Scientist: A tryptophan in a loop stands out at this site on MsrB, the bacterial enzyme that repairs oxidized methionine. I have a 64-residue helical minibinder to set against it.

Target sequence: MAEDANARDAHVGGDRPSRDKVVKSEAEWMSCLTPEQFRVARQHGTERAFTGPYWDDKRAGLYHCVACDAPLFRSETKFDSGTGWPSFFAPISPDALASHEDRTLGMRRVEVRCARCDSHLGHVFPDGPPPTGLRFCMNGTALKLTLDAAPEGEAGNAA

Starting binder: MSAEELFEYFLKIIERIRKSGYGNSEDLKYAREIFKILLPLFRRKKESSKPKELFKIYEYVFSP

Co-folded model of the target and the binder:
Amino acid sequence: MAEDANARDAHVGGDRPSRDKVVKSEAEWMSCLTPEQFRVARQHGTERAFTGPYWDDKRAGLYHCVACDAPLFRSETKFDSGTGWPSFFAPISPDALASHEDRTLGMRRVEVRCARCDSHLGHVFPDGPPPTGLRFCMNGTALKLTLDAAPEGEAGNAA
Amino acid sequence: MSAEELFEYFLKIIERIRKSGYGNSEDLKYAREIFKILLPLFRRKKESSKPKELFKIYEYVFSP
Repeated sequence: MAEDANARDAHVGGDRPSRDKVVKSEAEWMSCLTPEQFRVARQHGTERAFTGPYWDDKRAGLYHCVACDAPLFRSETKFDSGTGWPSFFAPISPDALASHEDRTLGMRRVEVRCARCDSHLGHVFPDGPPPTGLRFCMNGTALKLTLDAAPEGEAGNAA
Repeated sequence: MSAEELFEYFLKIIERIRKSGYGNSEDLKYAREIFKILLPLFRRKKESSKPKELFKIYEYVFSP
């Protein structure tokens, strides 16, 4: 079982936080993701700018990890970066993401992964807008948007 | 400033980012703003290789 591996993310025994971790074999991931989702989320692939989902999406909702369905970003933190990738200035919570130093390209970048299943999402940069100054630059292929419900009762009571 | 002059300035900013790692946030912002200006200008020149070149350089630094 995954909890016997090297205790890398081990919680103190006896009381685990909600059983949030999702661990699957490569074959299991391949069976539940499209080939492009697998390439990006599990094999650290990168979608080309302006070709993936969500870079120009303005709908209200919650962006989930495409692999494990963990909530990652609220649409209210999404902004138009002009880059051709969906961009957010903050995650839904600090525990939603895991950071990893990335020294490829001859420079240090900070890779961002889903904290629950370790899927690759993208990178974070310090050129974002207030309030955080951060730009979480995500592969849209690694995300899935669930739209907010329209408010139903309150508008109908305008008497 | 001509599109070619702006492209040369873009390349200088990219080189600073490469040398400094994360670079300072101003260089990143400038590179993004210059990219937004250059891309449509170069796309209108269908016979040019500049849009592909610009895109590859930008993606090298800014990809997720």

Colleague: That tryptophan is the target's W85. Every structure and binding effect here is computed, with no binder made or tested. Each design is compared with the template, the best so far.

Scientist: The binder's terminal P64 rests against the target's T46, W85, C137, M138 and N139, and its backbone hydrogen-bonds to T46. What do you predict for target engagement with P64->M?

Colleague: Probably far weaker engagement. The model finds no reliable placement for the binder. I infer that the site suits proline's compact, rigid ring better than a long, flexible chain.

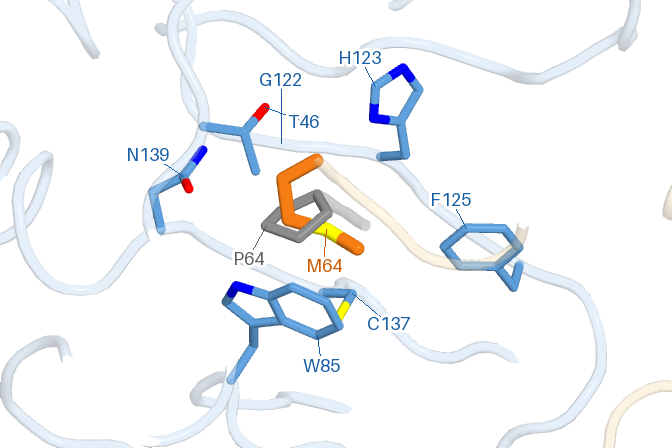
P64->M near the target's T46, W85, C137 and N139, with the old side chain gray, the new one orange and target residues blue. In every panel, a dashed line is a polar contact in that particular model; the discussion ignores those that don't recur across predictions.

Scientist: K36, in the binder's second helix, lies against the target's G82. I claim K36->R binds better than the template. Do you agree?

Colleague: I disagree; the prediction is about equal. Arginine keeps that contact and adds a salt bridge to the target's D80, but water may compete for those charges enough to cancel the gain. K36 stays.

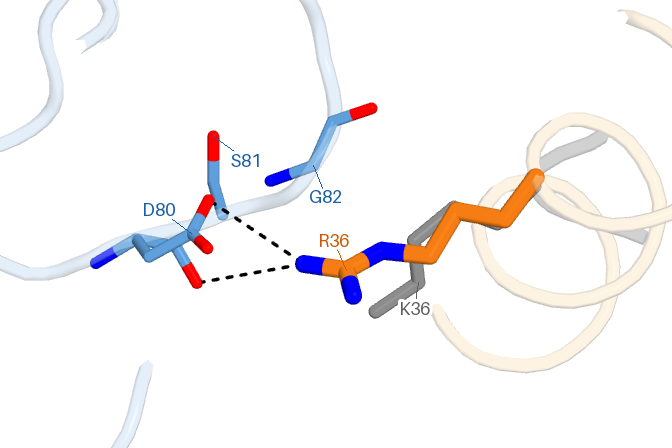
K36->R beside the target's D80, S81 and G82.

Scientist: Y60, in the binder's third helix, leans on the target's L105. Which way does affinity move with Y60->L?

Colleague: Upward, by prediction, so this becomes the template. Leucine only grazes the target's L105 and M107, but other contacts appear: binder R18 hydrogen-bonds to the L105 backbone, and binder S25 and L28 meet the target's D127 and F125, respectively. Removing the bulky ring may let the binder settle more closely.

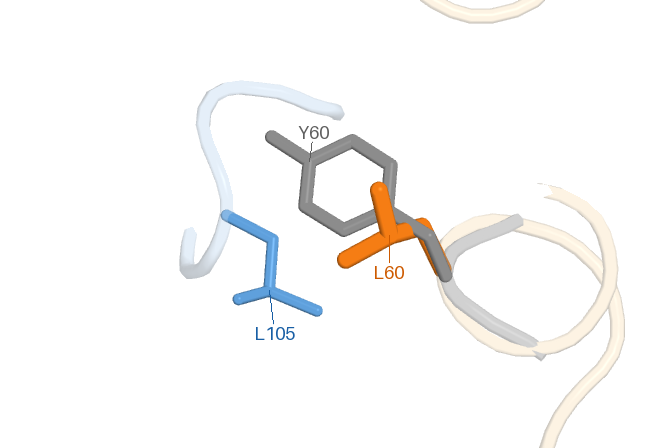
Y60->L beside the target's L105.

Scientist: Back to binder P64, nestled between the target's T46, W85 and their neighbors. Before I order P64->Y, does it hurt binding?

Colleague: Yes, predicted binding suffers badly, with no dependable bound arrangement. Tyrosine could in principle stack on tryptophan, but it is probably too large here, and it gives up proline's backbone restraint.

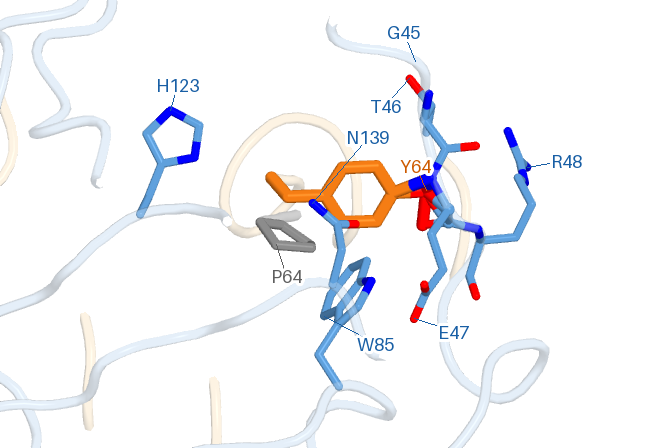
P64->Y among the target's T46, W85, H123 and N139.

Scientist: I17, in the binder's first helix, just brushes the target's M107. What should I17->A do to engagement?

Colleague: Probably weaken it. Alanine makes no lasting target contact. Binder R18 and Y58 also lose their hydrogen bonds to the target's backbone, and binder Y22 leaves the target's V110. Isoleucine may be bracing the binder's own interface.

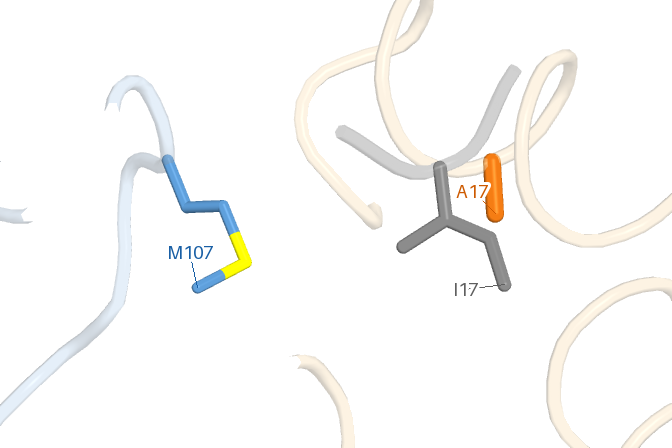
I17->A near the target's M107.

Scientist: S63, in the binder's tail, touches the target's W85 and makes a backbone hydrogen bond to its R109. Suppose I say S63->G binds better.

Colleague: I disagree; it is predicted to bind worse. Glycine only skims those residues and the target's H123, F125 and C137. Binder L60 picks up a backbone bond to R109, but binder F55 loses the target's F50. Glycine's flexibility probably loosens the tail.

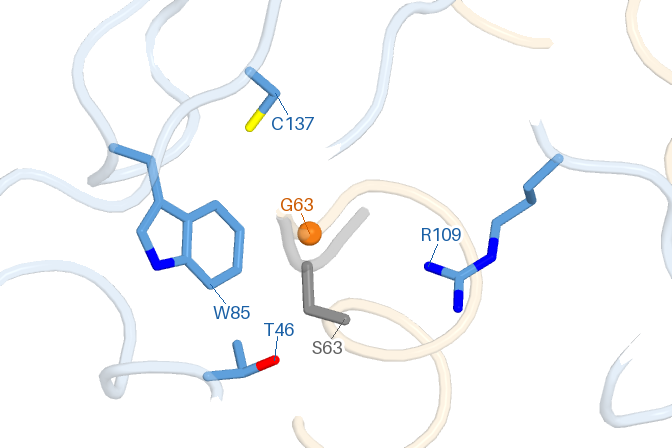
S63->G near the target's T46, W85, R109 and C137.

Scientist: The binder's loop residue Y22 lies across the target's R108, R109, V110 and P126. Where does affinity go with Y22->L?

Colleague: Downward, in the prediction. Leucine trades V110 for the target's F125, while binder L28 loses F125 and binder Y58 loses its hydrogen bond. A flat aromatic ring likely suits this arginine-bearing surface better than a branched side chain.

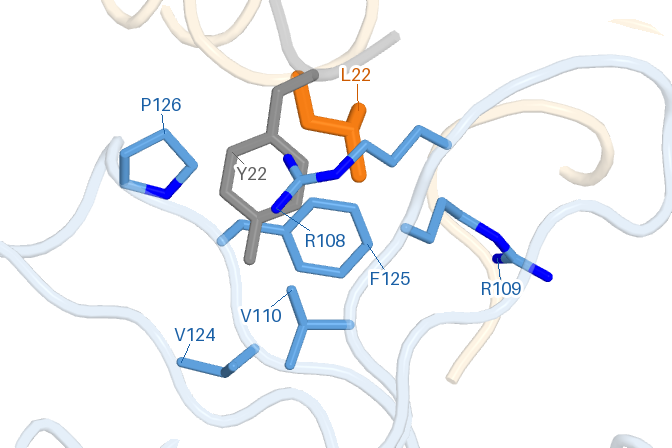
Y22->L beside the target's R108, R109, V110, F125 and P126.

Scientist: Y58, in the binder's third helix, sits against the target's T83 and W85 and hydrogen-bonds to the T83 backbone. Would ordering Y58->F cost me binding?

Colleague: No, it is predicted to help, and it joins L60 in the template. Phenylalanine keeps both packing contacts without the hydrogen bond, and binder L39 gains contact with the target's F50. The ring seems to be what matters, though the contacts don't fully explain the gain.

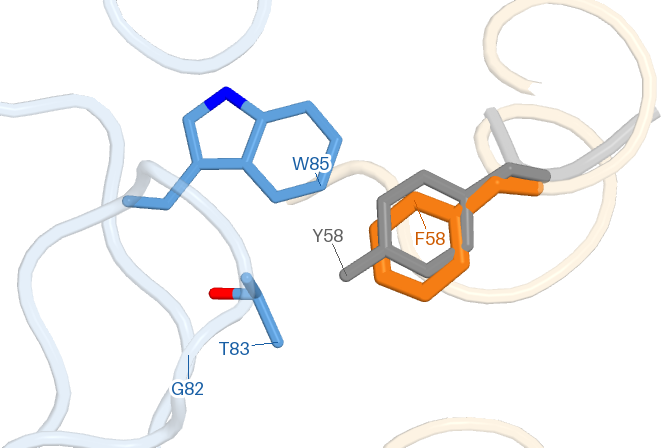
Y58->F beside the target's G82, T83 and W85.

Scientist: R18, in the binder's first helix, hydrogen-bonds to the backbone of the target's L105. What is your forecast for R18->K?

Colleague: Probably no change in engagement. Lysine drops that bond and only just reaches the target's M107, suggesting the bond contributes little. The template keeps R18.

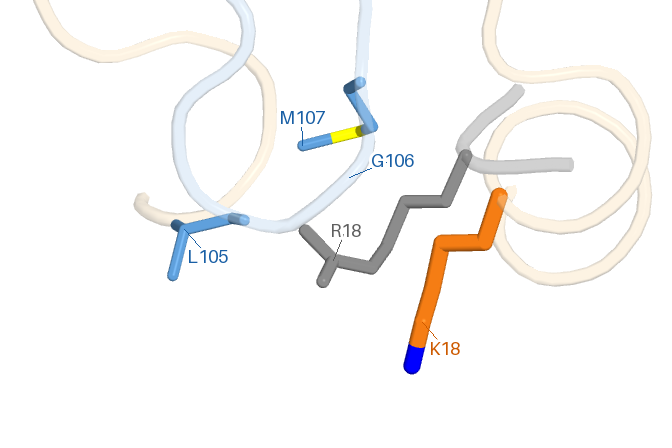
R18->K near the target's L105, G106 and M107.

Scientist: V61, in the binder's third helix, contacts the target's M107. My claim is that V61->F beats the template.

Colleague: Agreed, it is predicted to bind better, and F61 is carried forward. The ring sits on M107, which binder Y22 now touches too. Methionine's polarizable sulfur often pairs well with aromatic faces, a plausible source of the gain.

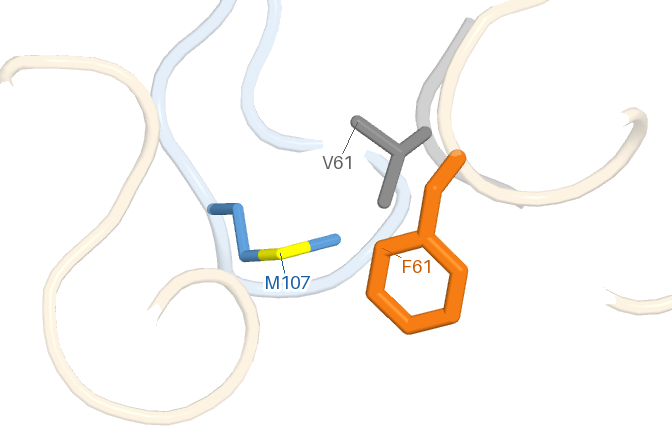
V61->F beside the target's M107.

Scientist: Binder I17 still has only glancing contact with the target's M107. Which direction does I17->V take affinity?

Colleague: The computed affinity falls. Valine is just one carbon smaller, yet it also has no steady hold on the target. As with alanine, I suspect the missing bulk weakens the binder's internal packing.

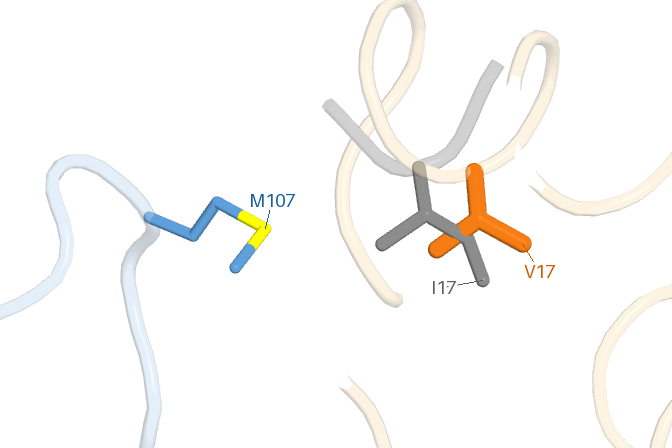
I17->V near the target's M107.

Scientist: Binder F61 now covers the target's M107. Before F61->L goes on the order sheet, does it harm binding?

Colleague: Yes, the predicted loss is large. Leucine still touches M107, so the contacts alone don't explain it. Since valine and leucine both trail phenylalanine, I infer that this spot favors an aromatic face over hydrophobicity alone.

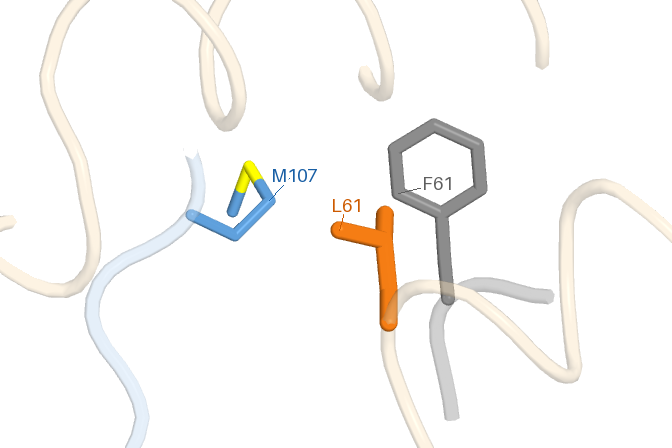
F61->L beside the target's M107.

Scientist: Binder F58 rests on the target's T83 and W85. How should F58->H affect engagement?

Colleague: Probably very little. Histidine keeps both contacts and restores a hydrogen bond to the T83 backbone, while binder P64 loses its bond to the target's T46. A smaller, polar ring appears acceptable, but F58 stays.

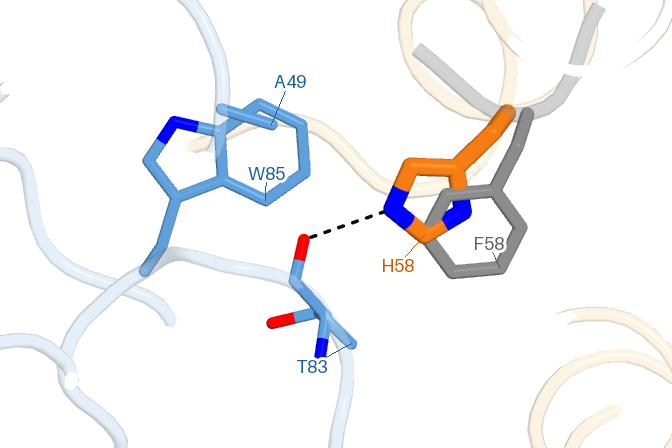
F58->H beside the target's A49, T83 and W85.

Scientist: L28, in the binder's second helix, lies against the target's P126 and D127. I propose that L28->K binds better.

Colleague: I disagree; it is predicted to bind far worse, and the model cannot place it with confidence. A nearby aspartate makes lysine look attractive, but the substitution probably spoils nonpolar packing against P126. Binder R32 also already supplies a positive partner for D127.

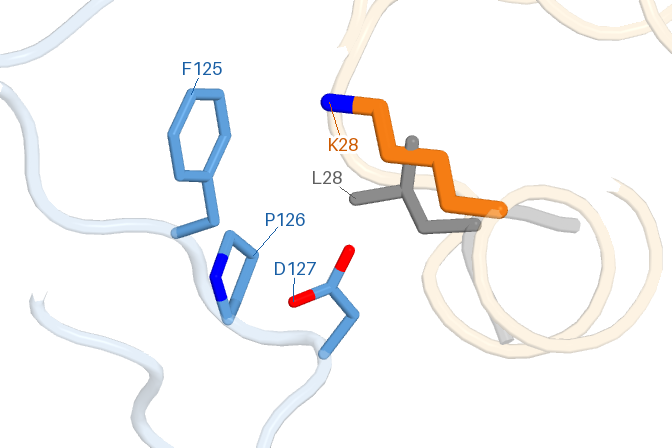
L28->K near the target's F125, P126 and D127.

Scientist: Consider binder S63 again, with its contact to the target's W85 and backbone bond to R109. Which way does S63->Y move affinity?

Colleague: Predicted affinity stays put, so S63 remains. Tyrosine keeps both interactions, packs against the target's T46 and R109, and adds another hydrogen bond to R109. Taken with glycine, this suggests that a steady backbone matters more here than extra side-chain contacts.

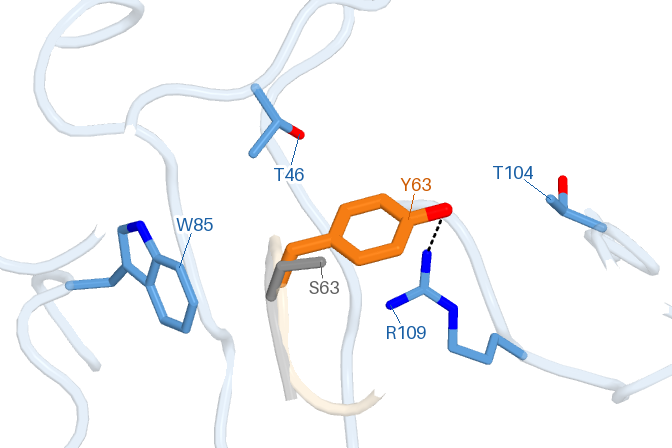
S63->Y beside the target's T46, W85 and R109.

Scientist: If I order F58->W, replacing the binder's ring against the target's T83 and W85, does binding suffer?

Colleague: No, it is predicted to be essentially neutral, and we keep F58. Tryptophan holds both contacts and hydrogen-bonds to the T83 backbone. Histidine and tryptophan both match phenylalanine while making that bond, so it seems optional, and tyrosine's poorer showing remains unexplained.

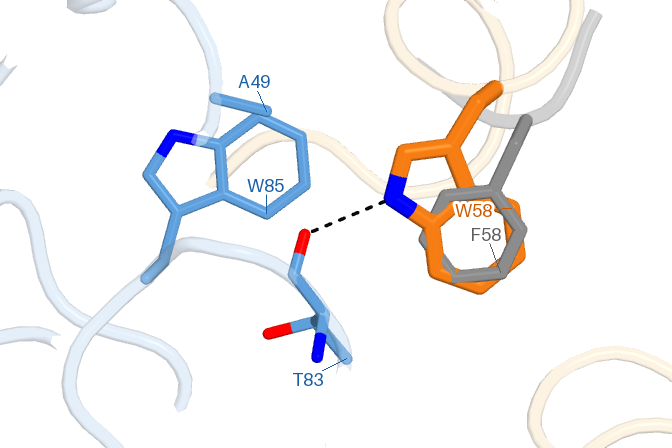
F58->W beside the target's A49, T83 and W85.

Scientist: In the current template, binder P64 still contacts the target's T46, W85, C137, M138 and N139. What do you expect from P64->Y in this setting?

Colleague: Probably far weaker engagement, again without a trustworthy pose. The substitutions at binder positions 58 and 61 evidently don't make up for losing proline's snug fit.

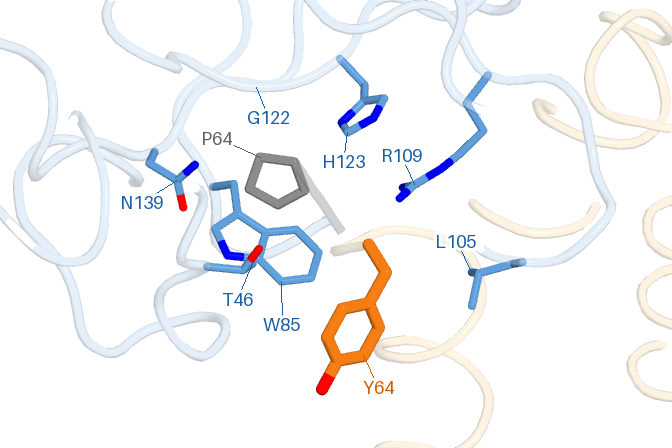
P64->Y laid onto the earlier design's pose, near the target's T46, W85, R109, H123 and N139.

Scientist: Which design comes out best overall?

Colleague: The one carrying Y60->L + Y58->F + V61->F. It is predicted to bind far better than the starting binder, with a confidently modelled interface.

Final binder: MSAEELFEYFLKIIERIRKSGYGNSEDLKYAREIFKILLPLFRRKKESSKPKELFKIFELFFSP

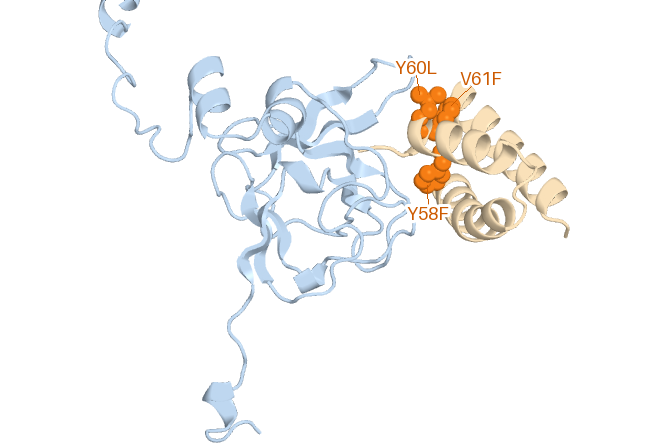
The whole final complex, with the target pale blue, the binder pale orange and side chains that differ from the start as orange spheres.

Scientist: So what does this target want from a binder?

Colleague: The predictions favor surrounding the target's W85 with a compact proline at binder position 64, a ring such as phenylalanine at 58, and a residue other than glycine at 63, whose backbone bonds to the target's R109. They also favor aromatic rings at binder positions 61 and 22, against the target's M107 and R109, leucine at 28 against its P126, leucine over tyrosine at 60, and isoleucine at 17.

In the model, binder F35, L39 and F55 also cover the target's F50, while binder R32 and E59 form salt bridges with its D127 and R48. Those positions are never varied, so their importance is uncertain.

The predictions argue against bulky replacements for binder P64, lysine at 28, shrinking I17, and swapping the rings at 22 or 61 for leucine. An extra hydrogen bond or salt bridge does not by itself bring a predicted gain.